The target is a helix-turn-helix domain-containing protein from Rhizobiaceae.

Target sequence: MTPRDLLAWNVRKLRVQRGLSQERLALEAGLERVSISQLERKRVNLGIDSLGKIANVLDCKVCELLIEPADGEKAPTNLRRGRRP

Starting antibody Fv, numbered sequentially along each chain: VH: QVQLVQSGAEVKKPGSSVKVSCKASGYNSNKGNVNWVRQAPGQGLEYLGIIWIADGKTNYNEKFKGRVTITADKSTSTAYMELSSLRSEDTAVYYCARLVPNPASKGILEYVWGQGTMVTVSS VL: DVVMTQSPLSLPVTLGQPASISCRSSQSLVDSEGDNILYWFQQRPGQSPRRLIYQASNLDSGVPDRFSGSGSGTDFTLKISRVEAEDVGVYYCMQLYQFLRTFGQGTKLEIK

The two are predicted to dock like this:
């Protein structure tokens, strides 16, 4: 997986775990409204400071945004409407 | 447990300034953002602004722009809201709030609010 | 500014009966993913506000499931299926679709 693949995978995984929409994560991180959408679509090259802001909101280390998924791990799905466990 | 502890009540004269502190414990207060909200007696909630801790950027409700300053001190885990040129209409309870992970919800982010700081502006 | 309008402003309810609070926004709160960026808060007497519901319909941790949220676009509803004494307080809707967070006027729930 490329770095953009890893970012898209891990940001979506962690964001969904935190209960944040893409636009909400961007707002909380102080980024432009579309930044997370573009990141998860692999259409942007965000600088290290922006990754730091994202990790800060997700309450993780920047390195966790780049971790290889476990073999056979299912791709993260977006936030569903309604109650989450 | 994350707790936000605010400074004590203040009585101020019109035209002066007030600086309310908000100290976080039980969480790395150098992360995320801090929001400030006020509530005049018998009134609803009114948003003042935000500071993003990582880079110190702020954004203020335009109603208060020029009178409100939000800062943070990473070394003391404390955020501050200063409101200048006080008027009687600024009499309110001032709250800080932060979005933090809640372990009981498997890390879903939830708002934690400070206890509130009563600021009374009177002659 | 996004104006949030609540009704009713005062809601006396018999213990054990349902309650319903309406919130309307001056513009749609639906984001690009189809999520409604609308939140419900409870403020008990003498306490700080507490979030009950995020993104219109999701219960926060520790919130009893007698609370539910619904609605989309500009019209939203908070329901309590069976009001209990601990539910007394003021309920606010808040939007976070725009940076400038705005709140409804509040609905005071009382036991009659």
């Amino acid at each position: 997986m490329t770095p953009r693949d890893l970012l898209a995978w891990n940001v979506r995984k962690l964001r969904v775990q935190r209960g944040l929409s893409q636009e909400r994560l961007a707002l909380e991180a102080g980024l432009e409204r579309v930044s997370i959408s573009q990141l998860e679509r692999k259409r942007v090259n965000l600088g290290i400071d922006s990754l730091g802001k994202i990790a800060n909101v997700l309450d993780c280390k920047v390195c966790e945004l780049l971790i290889e998924p476990a073999d056979g791990e299912k791709a993260p799905t977006n936030l569903r409407r309604g109650r989450r466990p | 447990q994350v707790q936000l502890v605010q400074s004590g009540a203040e009585v101020k004269k019109p035209g002066s300034s007030v600086k309310v502190s908000c100290k976080a414990s039980g969480y790395n207060s150098n992360k995320g953002n801090v929001n400030w909200v006020r509530q005049a007696p018998g009134q609803g909630l009114e948003y003042l602004g935000i500071i993003w801790i990582a880079d110190g950027k702020t954004n203020y409700n335009e109603k208060f722009k020029g009178r409100v300053t939000i800062t943070a001190d990473k070394s003391t885990s404390t955020a501050y809201m200063e409101l200048s040129s006080l008027r009687s209409e600024d009499t309110a309870v001032y709250y800080c709030a932060r979005l933090v992970p809640n372990p009981a919800s498997k890390g879903i982010l939830e708002y934690v609010w400070g206890q509130g700081t009563m600021v009374t502006v009177s002659s | 500014d996004v104006v949030m309008t609540q009704s009713p402003l005062s809601l006396p309810v018999t213990l054990g009966q349902p309650a319903s609070i309406s919130c309307r926004s001056s513009q749609s709160l639906v984001d690009s993913e189809g999520d409604n960026i609308l939140y419900w808060f409870q403020q008990r007497p003498g306490q700080s506000p507490r979030r009950l519901i995020y993104q219109a319909s999701n219960l926060d941790s520790g919130v009893p499931d007698r609370f539910s949220g619904s609605g989309s676009g500009t019209d939203f509803t908070l329901k309590i299926s069976r009001v209990e004494a601990e539910d007394v307080g003021v309920y606010y809707c808040m939007q976070l679709y725009q940076f400038l967070r705005t709140f409804g006027q509040g609905t005071k729930l009382e036991i009659k």

All structures and binding changes here are computed predictions, with no measurement to confirm them.

## Candidate 1: Two aliphatic swaps

Problem: Is light I37->L/L96->V enhancing, neutral or detrimental for affinity? Light I37 grazes target S21, and light L96 rests against target R24 and L27.

Solution: Enhancing, by prediction, so this becomes the parent, the design that receives the next edits. Both new residues pack against target R24, and the light V96 backbone hydrogen-bonds to it. A better fit around this arginine is the likely gain, though neither edit can be credited alone.

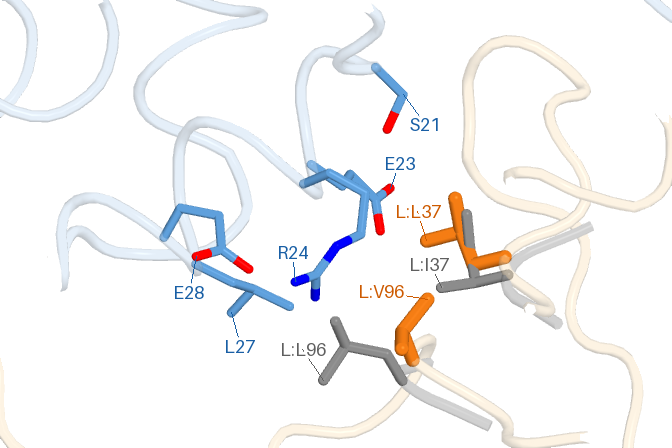
Light I37->L/L96->V near target S21, R24 and L27, with old side chains gray, new ones orange and target residues blue. Here and below, any dashes link polar atoms that lie close in one sampled model; some don't hold up in repeat predictions, and the text doesn't count them.

## Candidate 2: Both CDR1 loops

Problem: What does heavy N33->G/light L37->Y do to binding? Heavy N33 hydrogen-bonds to the backbone and side chain of target E28, while light L37 leans on target R24.

Solution: It greatly weakens predicted binding, and no reliable pose emerges. Glycine cannot supply asparagine's side-chain bonds, and tyrosine may crowd the arginine.

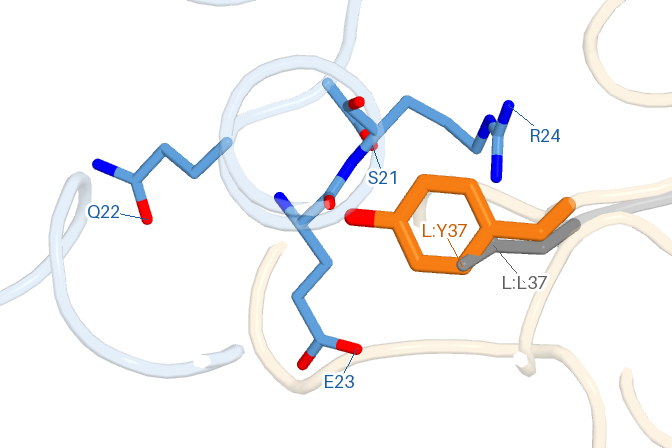
Light L37->Y, overlaid on the parent's pose, near target S21, E23 and R24.

## Candidate 3: Tryptophan and proline

Problem: Is binding preserved with heavy W52->N/P101->L? Heavy W52 covers target A29 and G30 and hydrogen-bonds to the backbone of target L27 and E28. Heavy P101 contacts target R18 and D59.

Solution: No, predicted binding is reduced. The pose is uncertain, but losing tryptophan's broad ring or proline's rigidity could each be responsible.

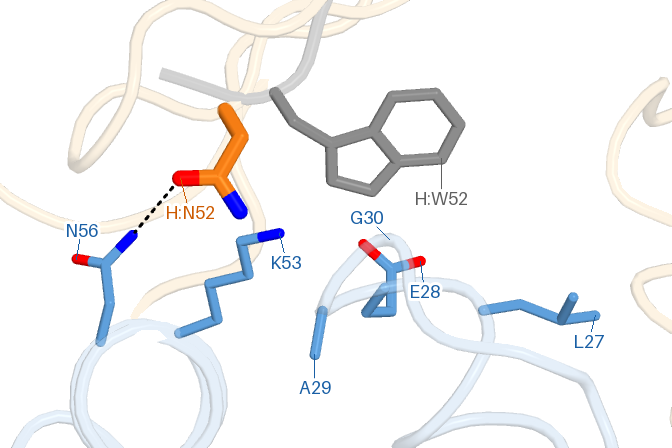
Heavy W52->N beside target L27 through G30.

## Candidate 4: Two glutamines

Problem: How would you classify heavy G107->Q/light E33->Q? The heavy G107 backbone hydrogen-bonds to target R18. Light E33 forms a salt bridge with target R15 and hydrogen bonds with target Q22 and N78.

Solution: Detrimental to predicted affinity, with no dependable structure to inspect. Glutamine may strain the heavy loop, and on the light chain it removes the charge needed for a salt bridge.

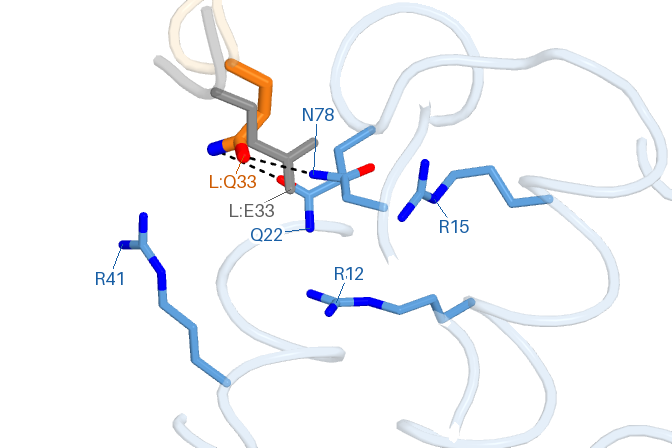
Light E33->Q among target R15, Q22 and N78.

## Candidate 5: Heavy position 108

Problem: Heavy I108 lies against target R18. What does heavy I108->T do to binding?

Solution: It weakens modelled binding. Threonine only brushes target Q17 and R18, and light L37 loses its packing with target R24. Arginine has a hydrocarbon stem below its charged tip, which probably suits isoleucine better than a smaller, polar residue.

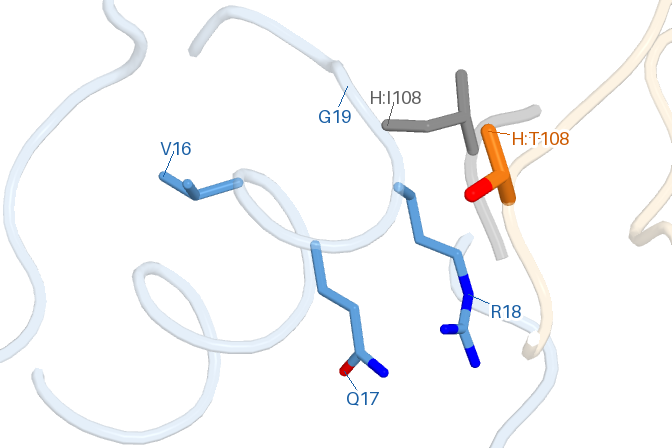
Heavy I108->T next to target Q17 and R18.

## Candidate 6: A charge and a hydroxyl

Problem: Does binding survive light D31->R/F99->Y? Light D31 hydrogen-bonds to target S21 and sits against the similarly charged target E23. Light F99 contacts target L27.

Solution: It is predicted to drop, and the complex cannot be placed with confidence. Arginine looks attractive beside a glutamate, but may be too long to keep the serine bond. The added tyrosine hydroxyl could also contribute.

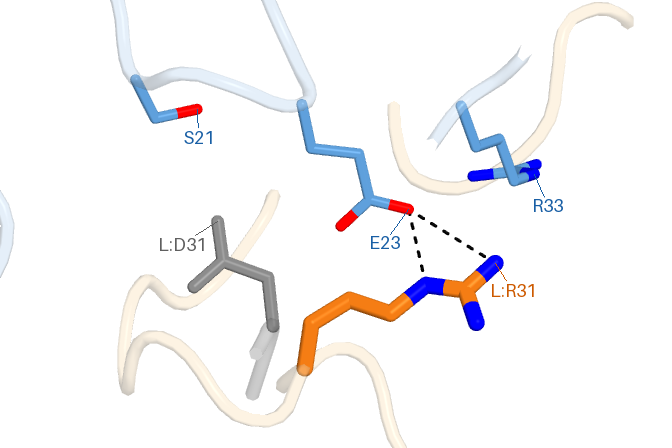
Light D31->R near target S21, E23 and R33.

## Candidate 7: The CDR-L1 acids

Problem: Is light D31->T/E33->R enhancing, neutral or detrimental? Light D31 meets target S21 and E23, while light E33 engages target R15, Q22 and N78.

Solution: Strongly detrimental to computed affinity. New contacts cannot be read reliably, but the loop loses two acids, and its new arginine could be repelled by target R15.

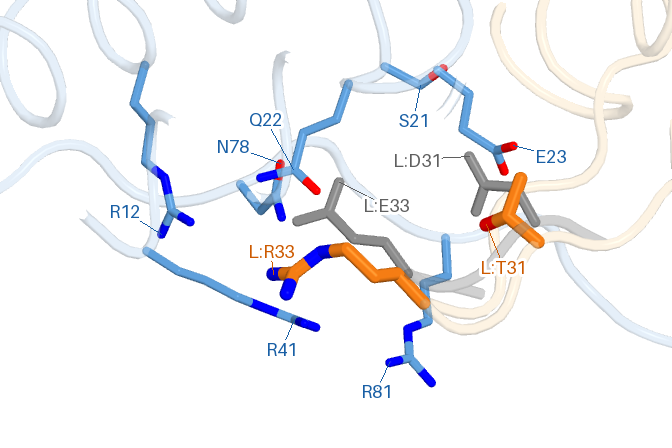
Light D31->T/E33->R around target S21, Q22, E23 and N78.

## Candidate 8: Two tyrosines

Problem: What does light V96->Y/R101->Y do to binding? Light V96 holds target R24 through packing and a backbone bond. Light R101, also near that arginine, forms a salt bridge with target E28.

Solution: It sharply weakens predicted binding, leaving the pose unresolved. Tyrosine cannot replace the salt bridge, and two rings may overfill the space.

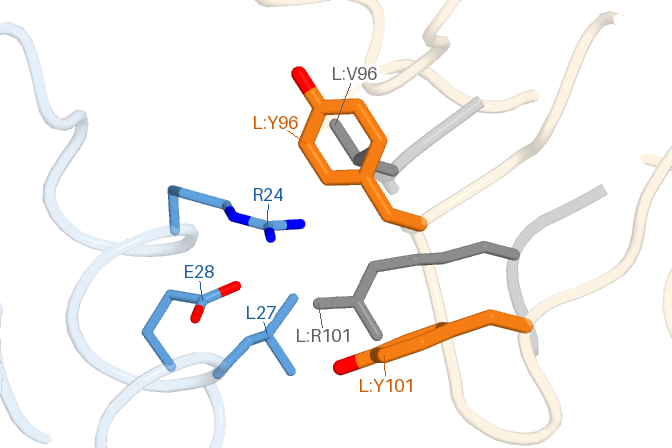
Light V96->Y/R101->Y facing target R24, L27 and E28.

## Candidate 9: One methyl group

Problem: Heavy G107 bonds to target R18 through its backbone. Is binding preserved with heavy G107->A?

Solution: No, modelled binding falls. Alanine makes only glancing contact with target Q17 and R18, and light E33 loses a hydrogen bond to target Q22. The loop probably needs glycine's small size or backbone freedom, consistent with candidate 4.

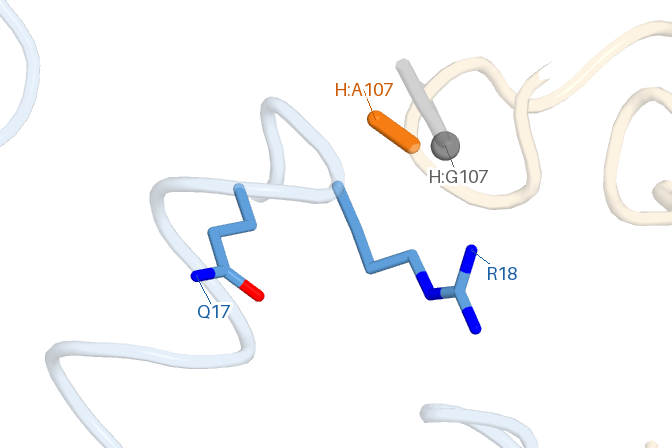
Heavy G107->A beside target Q17 and R18.

## Candidate 10: Heavy position 53

Problem: Heavy I53 has no consistent contact with the target. Is heavy I53->T enhancing, neutral or detrimental?

Solution: Strongly enhancing in the prediction, and this becomes the parent. Threonine hydrogen-bonds to target N56, apparently putting an idle position to work while keeping a branched shape. Nearby, heavy N28 gains a bond to target D59, and heavy K31 trades its salt bridge with that residue for a bond to the target C60 backbone.

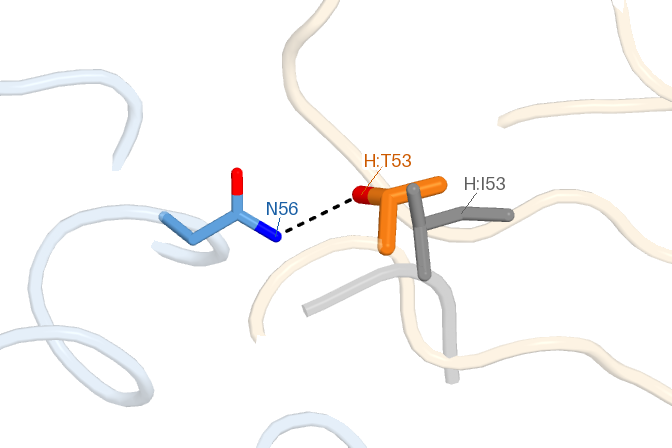
Heavy I53->T next to target N56.

## Candidate 11: Valine and glutamate

Problem: What does heavy L99->V/light G34->E do to binding? Heavy L99 now just skims target R24 and E28, and the light G34 backbone hydrogen-bonds to target R81.

Solution: It weakens predicted binding. Valine remains marginal, and glutamate hardly reaches target R81 despite their opposite charges. The lost backbone bond is a plausible cause, though the edits are not separated.

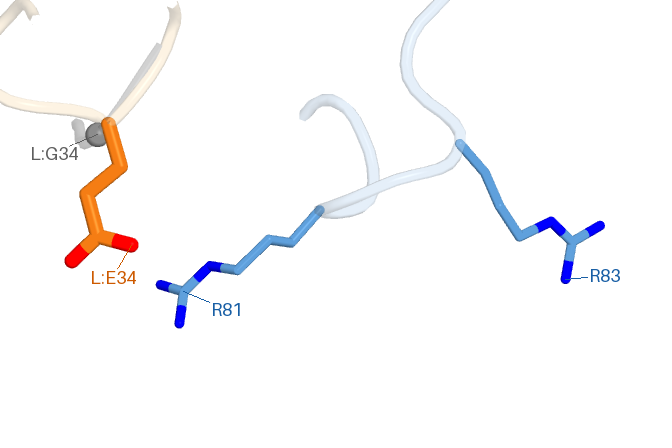
Light G34->E near target R81 and R83.

## Candidate 12: Both CDR3 loops

Problem: Is binding preserved with heavy P101->F/light F99->R? Heavy P101 sits against target R18 and D59, and light F99 against target L27.

Solution: No, predicted binding is greatly reduced. Heavy F101 keeps proline's partners, but heavy G107 loses its bond to target R18, and light R99 scarcely touches target L27. A shifted heavy loop and lost hydrophobic contact could both matter.

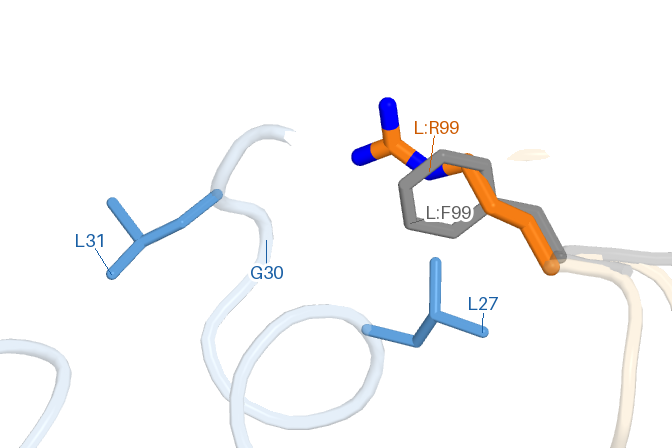
Light F99->R by target L27, G30 and L31.

## Candidate 13: Light position 97

Problem: Light Y97 packs against target R33 and hydrogen-bonds to it through the backbone. How would you classify light Y97->P?

Solution: Strongly detrimental to modelled affinity. Proline makes no lasting contact, light S32 loses its bonds to target E23, and light L37 comes off target R24. Beyond removing the ring, proline probably distorts its loop and unsettles the neighboring one.

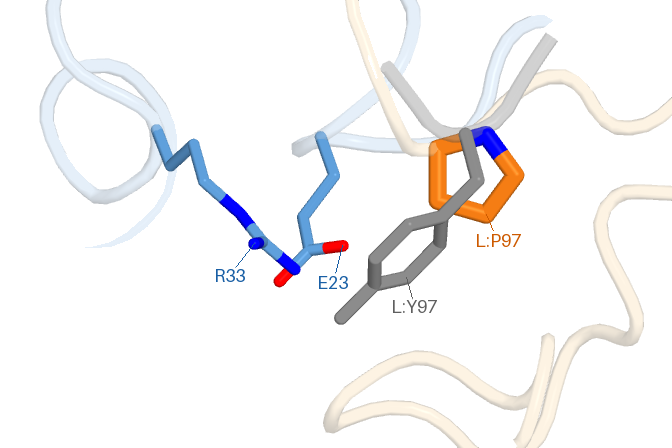
Light Y97->P near target E23 and R33.

## Candidate 14: Leucine and phenylalanine

Problem: What does heavy L109->Q/light F99->I do to binding? Heavy L109 pairs backbones with target R18 and nestles against target R18 and L20. Light F99 touches target L27.

Solution: It greatly weakens computed binding. Glutamine keeps leucine's contacts and adds a bond to the target V57 backbone, but heavy G107 releases target R18, and light I99 only grazes target L27. The extra bond may not repay the lost contacts and the cost of burying a polar group.

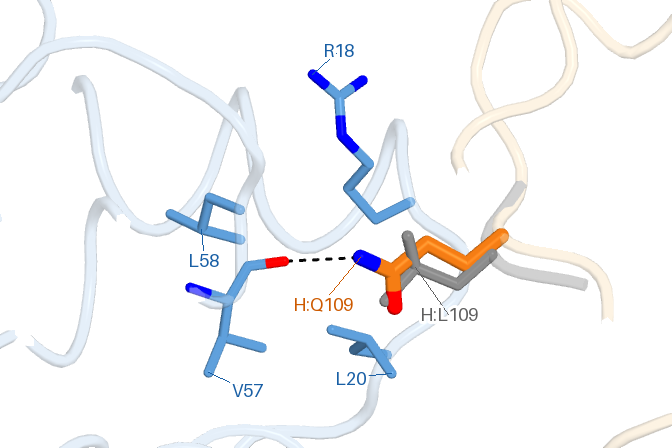
Heavy L109->Q among target R18, L20 and V57.

## Candidate 15: Lysine and aspartate

Problem: Is binding preserved with heavy K106->G/light D35->I? Heavy K106 brushes target Q17, and light D35 rests on target S21.

Solution: Preserved and improved, by prediction, and both edits pass into the new parent. Light I35 keeps target S21 and adds packing with target R81, while heavy G106 stays peripheral. Light Y39 and F99 lose contacts with target R24 and L27, respectively. Added packing, charge removal or a freer heavy loop might explain the gain.

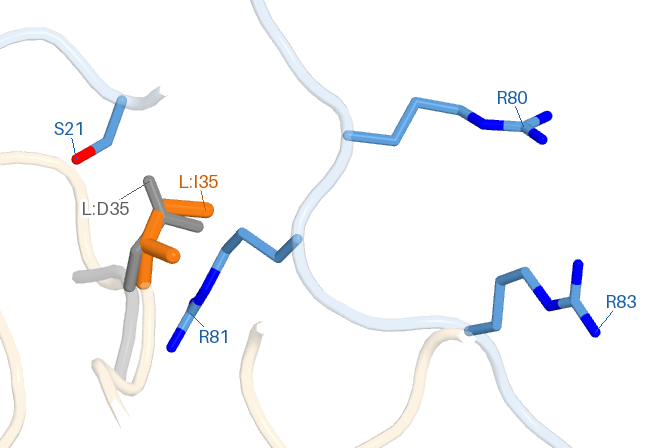
Light D35->I near target S21 and R81.

## Candidate 16: An amide and an indole

Problem: Is light D31->N/E33->W enhancing, neutral or detrimental? Light D31 bonds to target S21 beside target E23. Light E33 now bonds to target N78 and the target Q22 backbone.

Solution: Strongly detrimental to predicted affinity, without a trustworthy pose. As in candidate 7, both acids disappear, and tryptophan may be too bulky for this polar site.

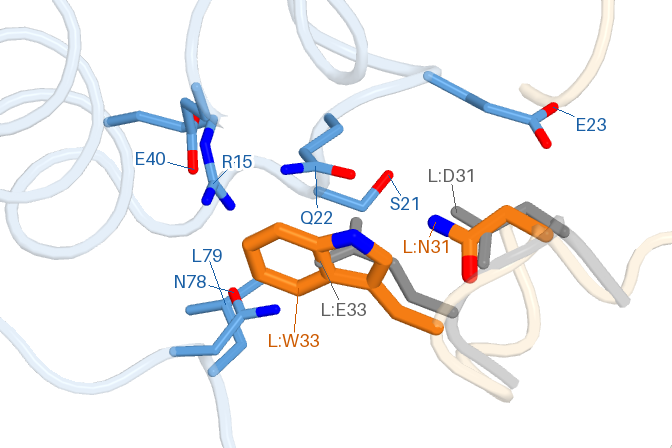
Light D31->N/E33->W, overlaid on the parent's pose, near target S21, Q22 and N78.

## Candidate 17: Loop and framework

Problem: What does light I35->A/Y54->R do to binding? Light I35 contacts target S21 and R81, while light Y54, in the framework, skims target G19.

Solution: Nothing notable; predicted binding holds steady, and the parent stays. Alanine only brushes target S21 and arginine finds no stable partner, but light Y39 and F99 regain their target contacts. Isoleucine's packing therefore looks replaceable, at least in this pairing.

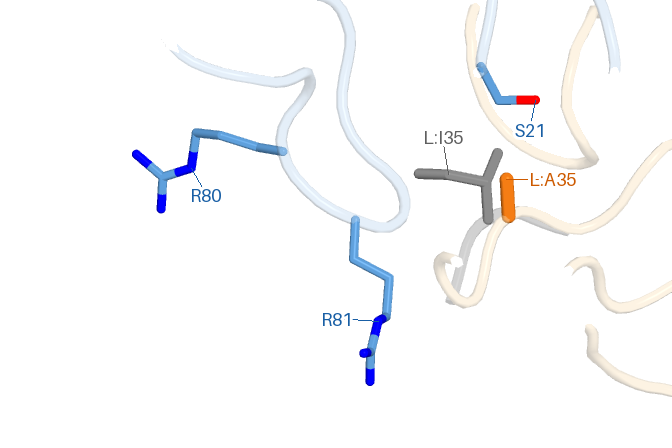
Light I35->A beside target S21, R80 and R81.

## Candidate 18: Moving an aspartate

Problem: Is binding preserved with light D31->G/L37->D? Light D31 bonds to target S21 and touches target E23, and light L37 leans on target R24.

Solution: No, predicted binding is reduced. Light D37 takes over the bond to target S21, but also sits near the negative target E23, which light G31 hardly touches. The relocated bond probably cannot make up for losing leucine's packing.

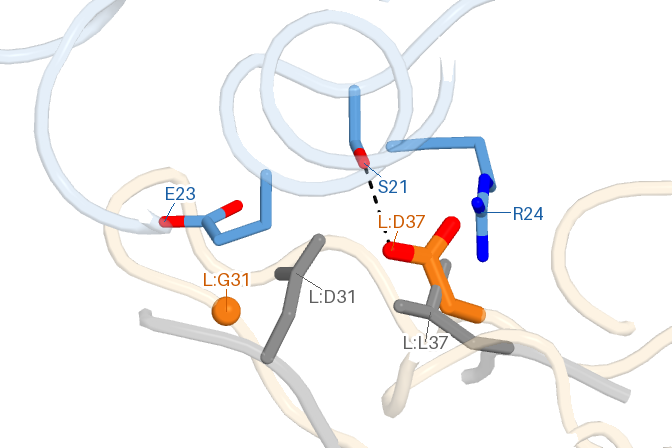
Light D31->G/L37->D around target S21, E23 and R24.

## What this target wants

The best design is candidate 15, predicted to bind far better than the start and modelled with a confident interface. It carries heavy I53->T/K106->G and light D35->I/I37->L/L96->V.

Final sequence: VH: QVQLVQSGAEVKKPGSSVKVSCKASGYNSNKGNVNWVRQAPGQGLEYLGIIWTADGKTNYNEKFKGRVTITADKSTSTAYMELSSLRSEDTAVYYCARLVPNPASGGILEYVWGQGTMVTVSS VL: DVVMTQSPLSLPVTLGQPASISCRSSQSLVDSEGINLLYWFQQRPGQSPRRLIYQASNLDSGVPDRFSGSGSGTDFTLKISRVEAEDVGVYYCMQVYQFLRTFGQGTKLEIK

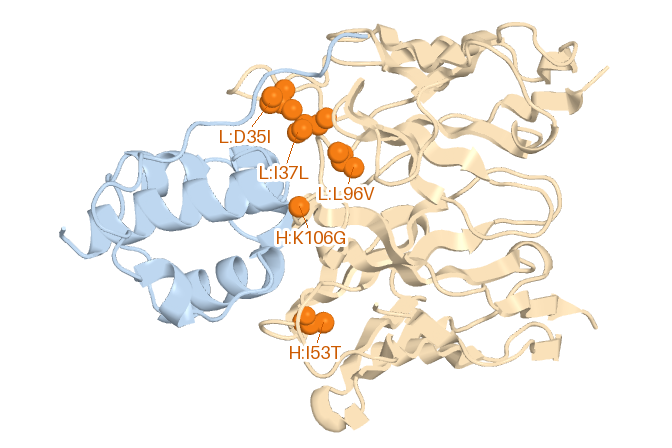
The final complex, with the target pale blue, the binder pale orange and side chains that differ from the start as orange spheres.

On the heavy chain, the predictions favor a small hydrogen-bonding residue facing target N56: heavy T53 is the only gain traced to a single edit. Around target R18 and L20, they favor glycine at heavy 107 and hydrophobic side chains at heavy 108 and 109. Heavy N33 and W52 at target E28, and heavy P101 at target R18 and D59, also look worth keeping, although these, like heavy L109, change only in paired edits.

On the light chain, the predictions favor aliphatic L37 and V96 around target R24, and Y97 against target R33. Paired edits also support light R101 opposite target E28, glycine at light 34, and acids at light 31 and 33 for target S21, Q22 and N78. Light 35 appears to accept either isoleucine or alanine.

The modelled results argue against aromatic bulk around target R24, proline at light 97, polar replacements for hydrophobic contacts with the target's arginines, and side chains on glycines that bond through their backbones. Placing an opposite charge near a target residue is not enough to predict a gain, probably because fit and backbone geometry must hold as well.